Shaping a minibinder against the Mrr restriction protein

The surface this binder covers on Mrr, a restriction system protein from Gammaproteobacteria, centres on a helix that displays aromatic and aliphatic side chains beside a lysine. Loops on either side offer serines, arginines and exposed backbone. Across this patch lies an 82-residue minibinder with four helices.

The target sequence, which may be one domain of the protein: MLPLLKFSADGKEHTMQEAREGLAEIMGLTQEDLEERLPSGRQSTFANRVAWAKVYLTQAGVLESPKRGKFHISDRGRKVLTEGPDRNTATLTTTIVY

The starting binder: SAEERMAIFMRTMERYNRILDELPGLEDDEVHAGIIEVLFLPGDEREAREILREPGAKNVDETVERLAELRREYEREMRALQ

This is the structural model for those sequences.
């Protein structure tokens, strides 16, 4: 199950900072993992991956994001957590999620 | 197919990341997340310019236009898979 979607399972609104902190804990990331950067050295690899995961999940309809930088799980997202991905969400378990 | 949709998303993501990664003076993860969100979800180019100008990023207008064009290409490719 996609870690960002699972992090959202409490149904509450979360910020992007909360998502990064929560996923680092859930995935057991080390300090070395958190310090990894994209080639320029300007962007955190992990922070970048979380931002794109949020975009992907929002486009898939499993997250809702009424305000920039904040989100909560949708009804479809809750269904994916309980019943597993369907054809439109099968890729949620792929490499997008760090 | 789901594989084709994922491939298009991943290519678009990589292009976005390269453009943002090349901007000097833009090192704030919240700014990067904000730009990705604003332009890739129902986007507002004016808001994207404001987000980039606040920390002093350079080439803001050119950058926003390039990212918006990538979003339009992404939408065309996804629509073609219907």
């Amino acid at each position: 199950m996609l870690p960002l979607l699972k992090f959202s399972a409490d149904g509450k609104e979360h910020t992007m900072q909360e998502a990064r902190e929560g996923l680092a804990e859930i995935m057991g990331l080390t300090q070395e993992d958190l310090e990894e950067r994209l080639p320029s050295g300007r962007q955190s690899t992990f922070a970048n991956r979380v931002a794109w995961a949020k975009v992907y999940l929002t486009q898939a309809g499993v997250l809702e994001s009424p305000k920039r930088g904040k989100f909560h799980i949708s009804d479809r997202g809750r269904k994916v957590l309980t019943e597993g991905p369907d054809r439109n969400t099968a890729t949620l378990t792929t490499t997008i999620v760090y | 197919s789901a594989e084709e949709r994922m491939a298009i998303f991943m290519r678009t993501m990589e292009r976005y990341n390269r453009i943002l990664d090349e901007l000097p003076g833009l090192e704030d993860d919240e700014v990067h997340a904000g730009i990705i969100e604003v332009l890739f979800l129902p986007g507002d180019e004016r808001e994207a310019r404001e987000i980039l100008r606040e920390p002093g990023a350079k080439n803001v207008d050119e950058t926003v236009e390039r990212l918006a064009e990538l979003r339009r290409e992404y939408e065309r490719e996804m629509r073609a898979l219907q």

All structures and outcomes here are computed, so any change in binding is a prediction rather than a measurement. Each step makes one or more substitutions in the reference, the best design so far, and is compared with it. Substitutions are always in the binder.

The first step pairs E37Q with R71Q. Binder E37, on the second helix, forms a salt bridge with target K54, hydrogen bonds to S65 and the G69 backbone, and leans on R68; binder R71 has no lasting contact. The pair is predicted to be neutral, and the reference stays. Q37 still hydrogen bonds to target K54 and G69, suggesting that an uncharged side chain of equal reach can stand in.

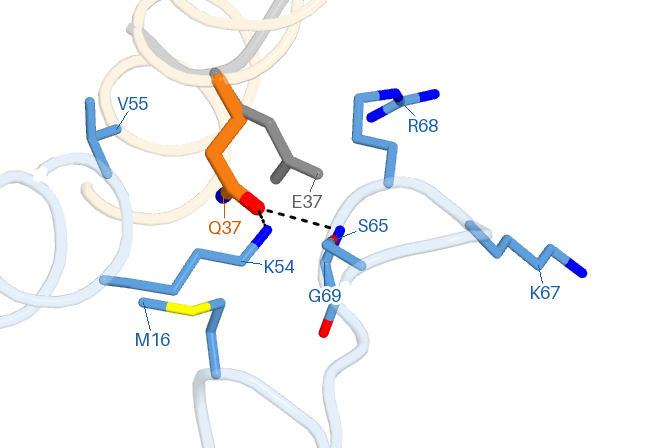
E37Q near target K54, S65, R68 and G69, with the old side chain gray, the new one orange and target residues blue. Here and below, any dashes link polar atoms that lie close in one sampled model; some don't hold up in repeat predictions, and the text doesn't count them.

Next, P24L and L26E alter the loop after the binder's first helix, where both old residues only graze target R42. Predicted binding is about the same. The new side chains remain marginal, and the glutamate finds no steady salt bridge with the arginine.

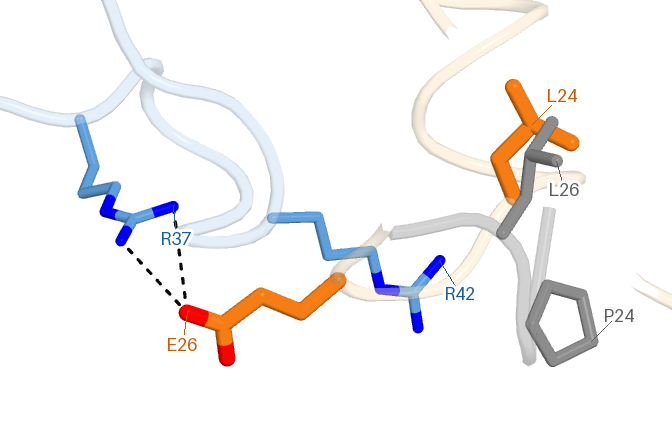
P24L and L26E near target R37 and R42, with the old binder laid onto the new pose.

H32I replaces a second-helix histidine that rests against target Q43. The variant is predicted to bind better and becomes the reference. Isoleucine meets the same glutamine, while binder D21 takes over from N17 against target L38. A branched hydrocarbon may fit here more snugly, though the contacts show no clear cause.

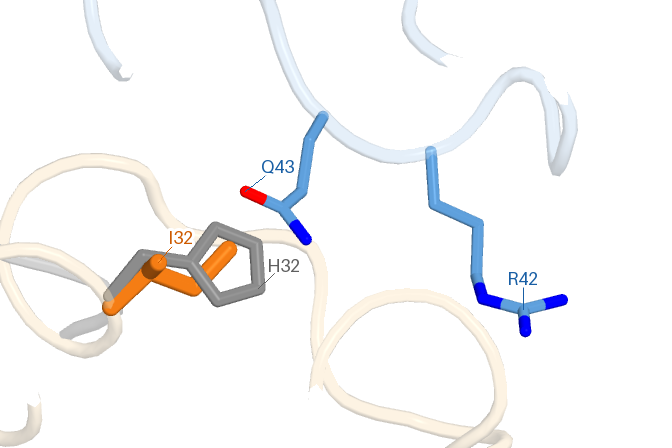
H32I beside target R42 and Q43.

F9Y adds a hydroxyl to a first-helix ring lying against target W52 and Y56. It is predicted to be deleterious. The tyrosine keeps both neighbours and even hydrogen bonds to the target backbone, but this may not repay the cost of taking a hydroxyl out of water.

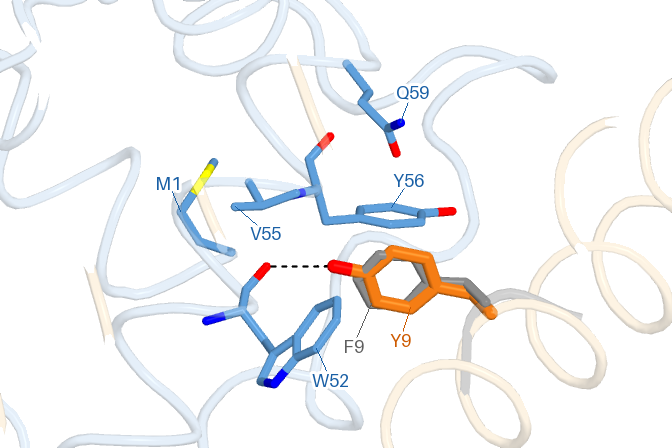
F9Y among target W52, V55, Y56 and Q59.

D21E, P24A, P55Y and V60P come together. Binder D21, on the first helix, touches target L38, hydrogen bonds to S40, and bonds through its own backbone to R42. Binder P24 brushes that arginine, while P55 and V60 make no steady contact. The result is a poorer predicted binder. E21 still bonds to target S40, though no longer to its backbone, and reaches Q43. A proline in the fourth helix is a plausible culprit, since proline interrupts helical hydrogen bonding.

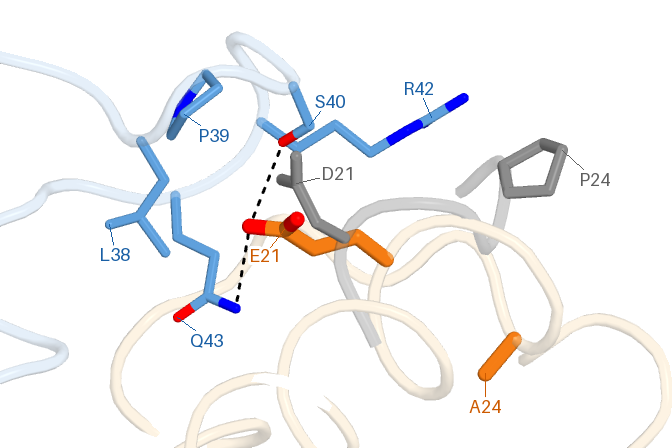
D21E and P24A by target L38, S40, R42 and Q43.

D21E is then made alone, at the same contact with target L38, S40 and R42. It is predicted to be neutral. Glutamate reproduces the aspartate's interactions, so the previous loss probably involves the accompanying substitutions.

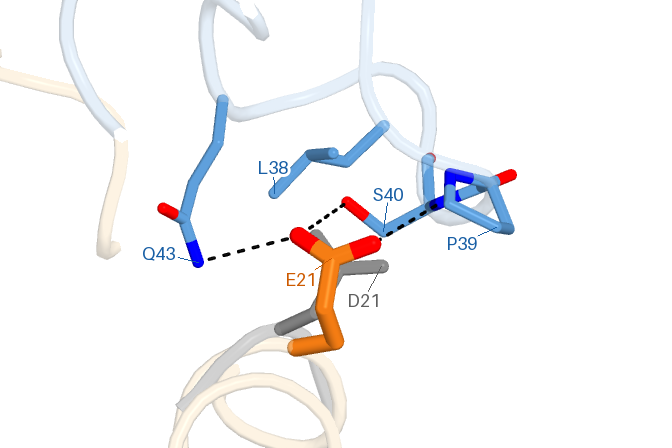
D21E facing target L38, P39, S40 and Q43.

The next step combines L20M, E30D, I32L and E37N. Binder L20 has no regular partner, E30 pairs with target R20, I32 meets target Q43, and E37 links target K54 to the loop around S65. Predicted binding is weaker. D30 and L32 keep their partners, but N37 retains only a hydrogen bond to target K54. Asparagine may be too short to span this site, although its effect is not isolated.

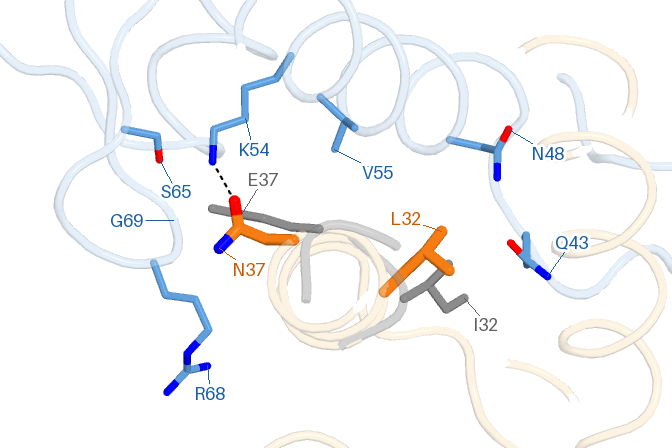
E37N and I32L with target Q43, K54, S65 and G69.

I32V and E37K revisit the contacts with target Q43 and with K54 and its neighbouring loop. This design is predicted to bind worse. Valine still reaches the glutamine, whereas K37 holds only the backbone of target S65. The likely problem is a positive charge placed near target K54 and R68.

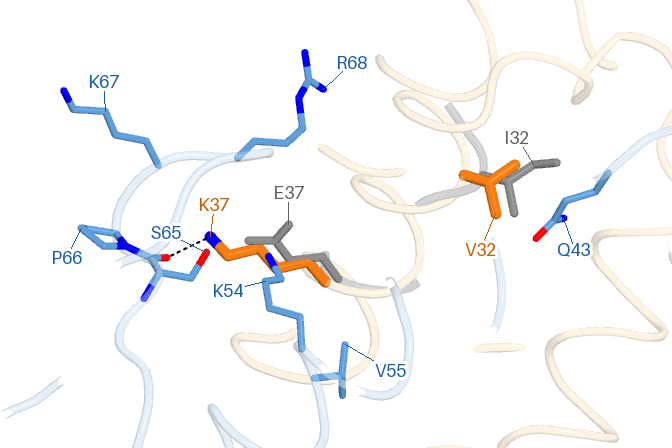
E37K and I32V with target Q43, K54, S65 and R68.

A2E sits at the start of the first helix, where alanine skims target R87, A90 and T91. Predicted binding is essentially unchanged. The glutamate lies against target N88 and hydrogen bonds to T91, but at this edge such a bond may simply replace one with water.

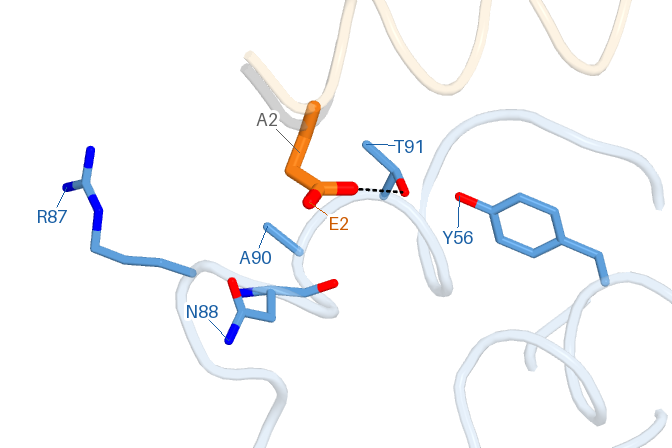
A2E near target R87, N88, A90 and T91.

D21Y and E30K replace the binder acids that engage target S40 and R20, respectively. Together they are predicted to be deleterious. Tyrosine covers the loop without hydrogen bonding to it, and lysine cannot keep the salt bridge to an arginine. Either loss could account for the result.

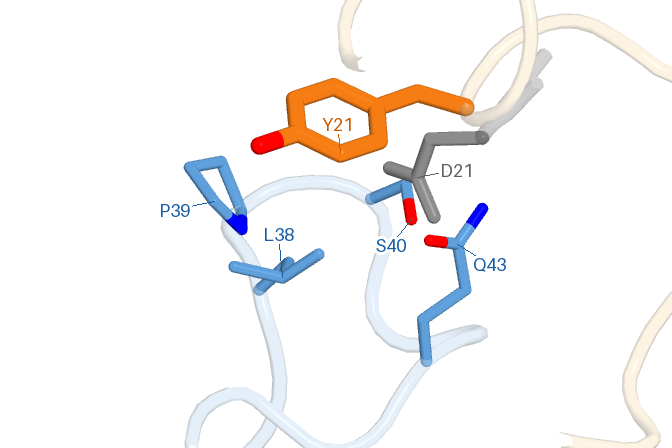
D21Y against target L38, P39, S40 and Q43.

M78N changes a fourth-helix residue with no persistent target contact. It is predicted to be neutral. Asparagine makes none either, which probably explains the indifference.

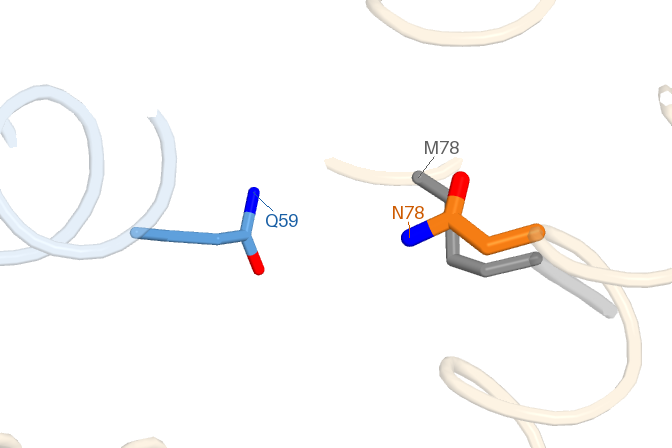
M78N with target Q59.

F40W and P42R both fall on the second helix. Binder F40 nestles against target W52 and V55, while P42 has no stable partner. The pair is predicted to be beneficial and joins H32I in the reference. Tryptophan keeps the hydrophobic contacts and hydrogen bonds to target Q59, and the binder's new R42 bonds to the backbone of target S65. Either bond, or the removal of a helical proline, could be responsible.

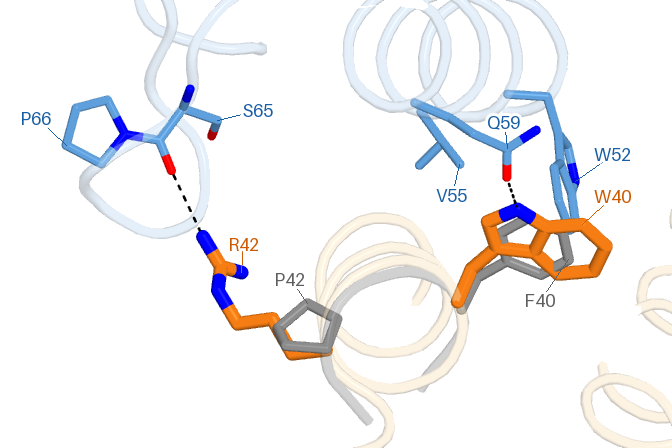
F40W and P42R with target W52, V55, Q59 and S65.

M6Q, D21T, P24D and D29S follow. Binder M6 lies on target Y56 and T91, D21 bonds to the target's S40 loop, P24 grazes target R42, and D29 touches target A47. The variant is a poorer predicted binder. D24 gains a salt bridge to target R42, but T21 loses the loop hydrogen bonds, Q6 leaves the tyrosine, and S29 hardly reaches the target. The losses seem to outweigh the new charge pair.

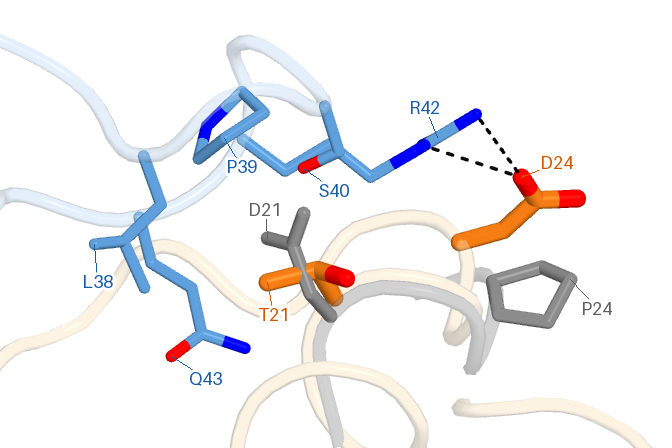
D21T and P24D beside target L38, S40, R42 and Q43.

Another step brings A2E, D21I, P24G and W40F. Binder A2 and P24 are peripheral, D21 holds the target's S40 loop, and W40 contacts target W52, V55 and Q59. Predicted binding is weaker. E2 again bonds to target T91, but I21 makes no hydrogen bonds and F40 gives up the one to target Q59. As with tyrosine and threonine, lost polar contacts at position 21 are a likely contributor.

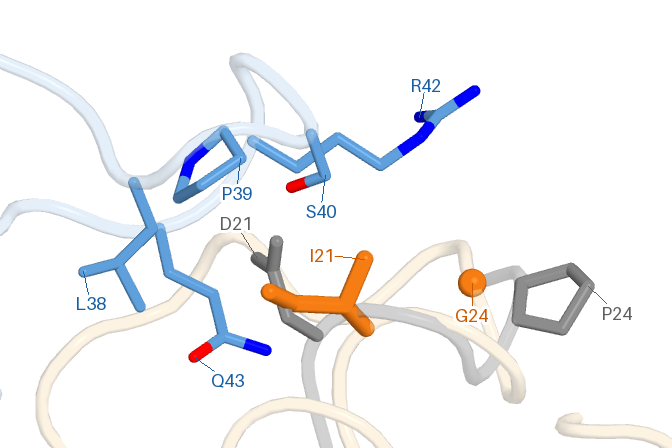
D21I and P24G beside target L38, S40, R42 and Q43.

D29E, L41H, I51V and Y74L are spread over three helices. Binder L41 sits against target V55, T58 and Q59; D29 touches target A47, I51 touches target R68, and Y74 hydrogen bonds to target Q59. This design is predicted to bind far worse. E29, H41 and V51 keep the old neighbours, but L74 loses contact, and binder R42 comes close to the like-charged target R68. The missing bond, that repulsion and a poorly suited histidine could all contribute.

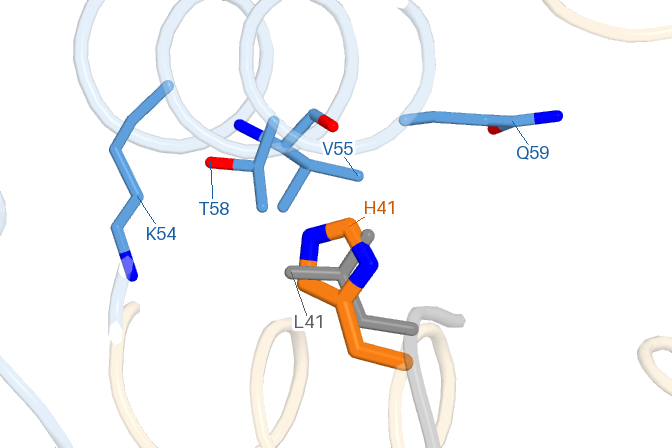
L41H among target K54, V55, T58 and Q59.

Y16F, W40F, L41E and P55I are made together. Binder Y16 and W40 both flank target W52, with W40 also meeting V55 and Q59. Binder L41 covers target V55, T58 and Q59, and P55 has no steady contact. The combination is a better predicted binder and becomes the reference. Both phenylalanines stay against target W52, and I55 remains off the interface. E41 forms a salt bridge with target K54 while still touching V55 and T58. That charge pair is the most evident explanation, though it is not tested alone, and the tryptophan's hydrogen bond appears dispensable here.

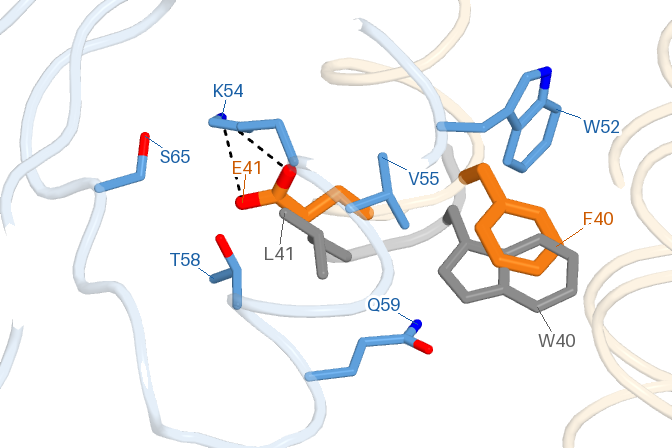
L41E and W40F with target W52, K54, V55, T58 and Q59.

E69A removes a fourth-helix charge that has no consistent partner on the target. The effect is predicted to be neutral. Alanine likewise stays clear of the interface, so there is probably little to gain or lose.

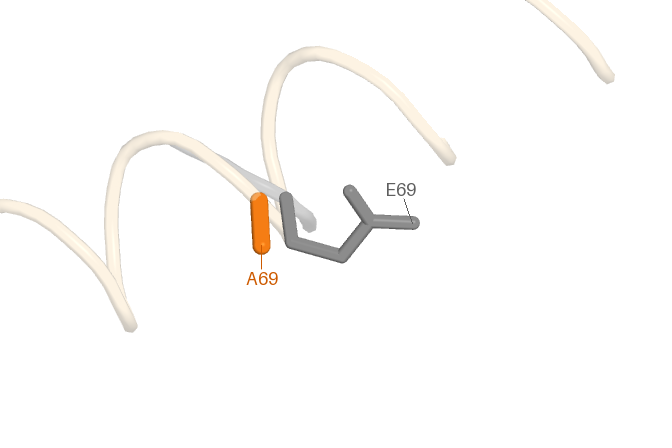
E69A, with no target residue close enough to be drawn.

V31Y enlarges a second-helix residue that makes no sustained target contact. Predicted binding is about the same, and the reference stands. Although its sequence neighbours engage the target, the tyrosine does not, presumably because it points elsewhere.

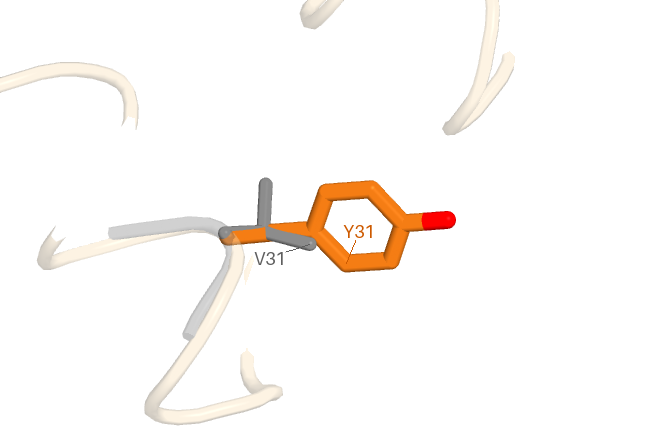
V31Y, with no target residue near enough to appear.

The best design overall carries Y16F, H32I, L41E, P42R and P55I, with position 40 back at phenylalanine. It is predicted to bind far better than the starting binder, and its interface is modelled with confidence.

Its sequence: SAEERMAIFMRTMERFNRILDELPGLEDDEVIAGIIEVLFERGDEREAREILREIGAKNVDETVERLAELRREYEREMRALQ

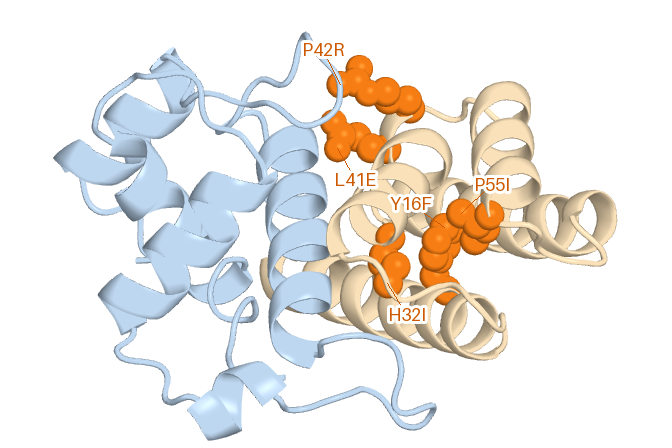
The final complex, with the target pale blue, the binder pale orange and side chains that differ from the start as orange spheres.

The predictions favor a largely nonpolar centre, with binder M6, F9, M13, F16, I36 and F40 covering target W52, V55 and Y56, and binder N17 hydrogen bonding to target N48 and W52. Against target Q43 they prefer isoleucine to histidine at position 32, the only gain traced to a single substitution.

Around that centre, they favor acids facing the target's basic residues: binder E30 at target R20, E37 and E41 at target K54, and E47 at target R68. Position 37 seems to need reach and hydrogen bonding, which glutamine also supplies, and position 21 suits aspartate or glutamate bonded to the target's S40 loop. The bonds from binder R42 to target S65 and from binder Y74 to target Q59 look worth keeping, though neither is tested alone.

The predictions argue against a hydroxyl on the ring at position 9. Less directly, since these changes come in groups, they disfavor lysine at 30 or 37, a shortened side chain at 37, and residues at 21 that abandon the hydrogen bonds. Single substitutions at the fringe or away from the interface bring little predicted benefit.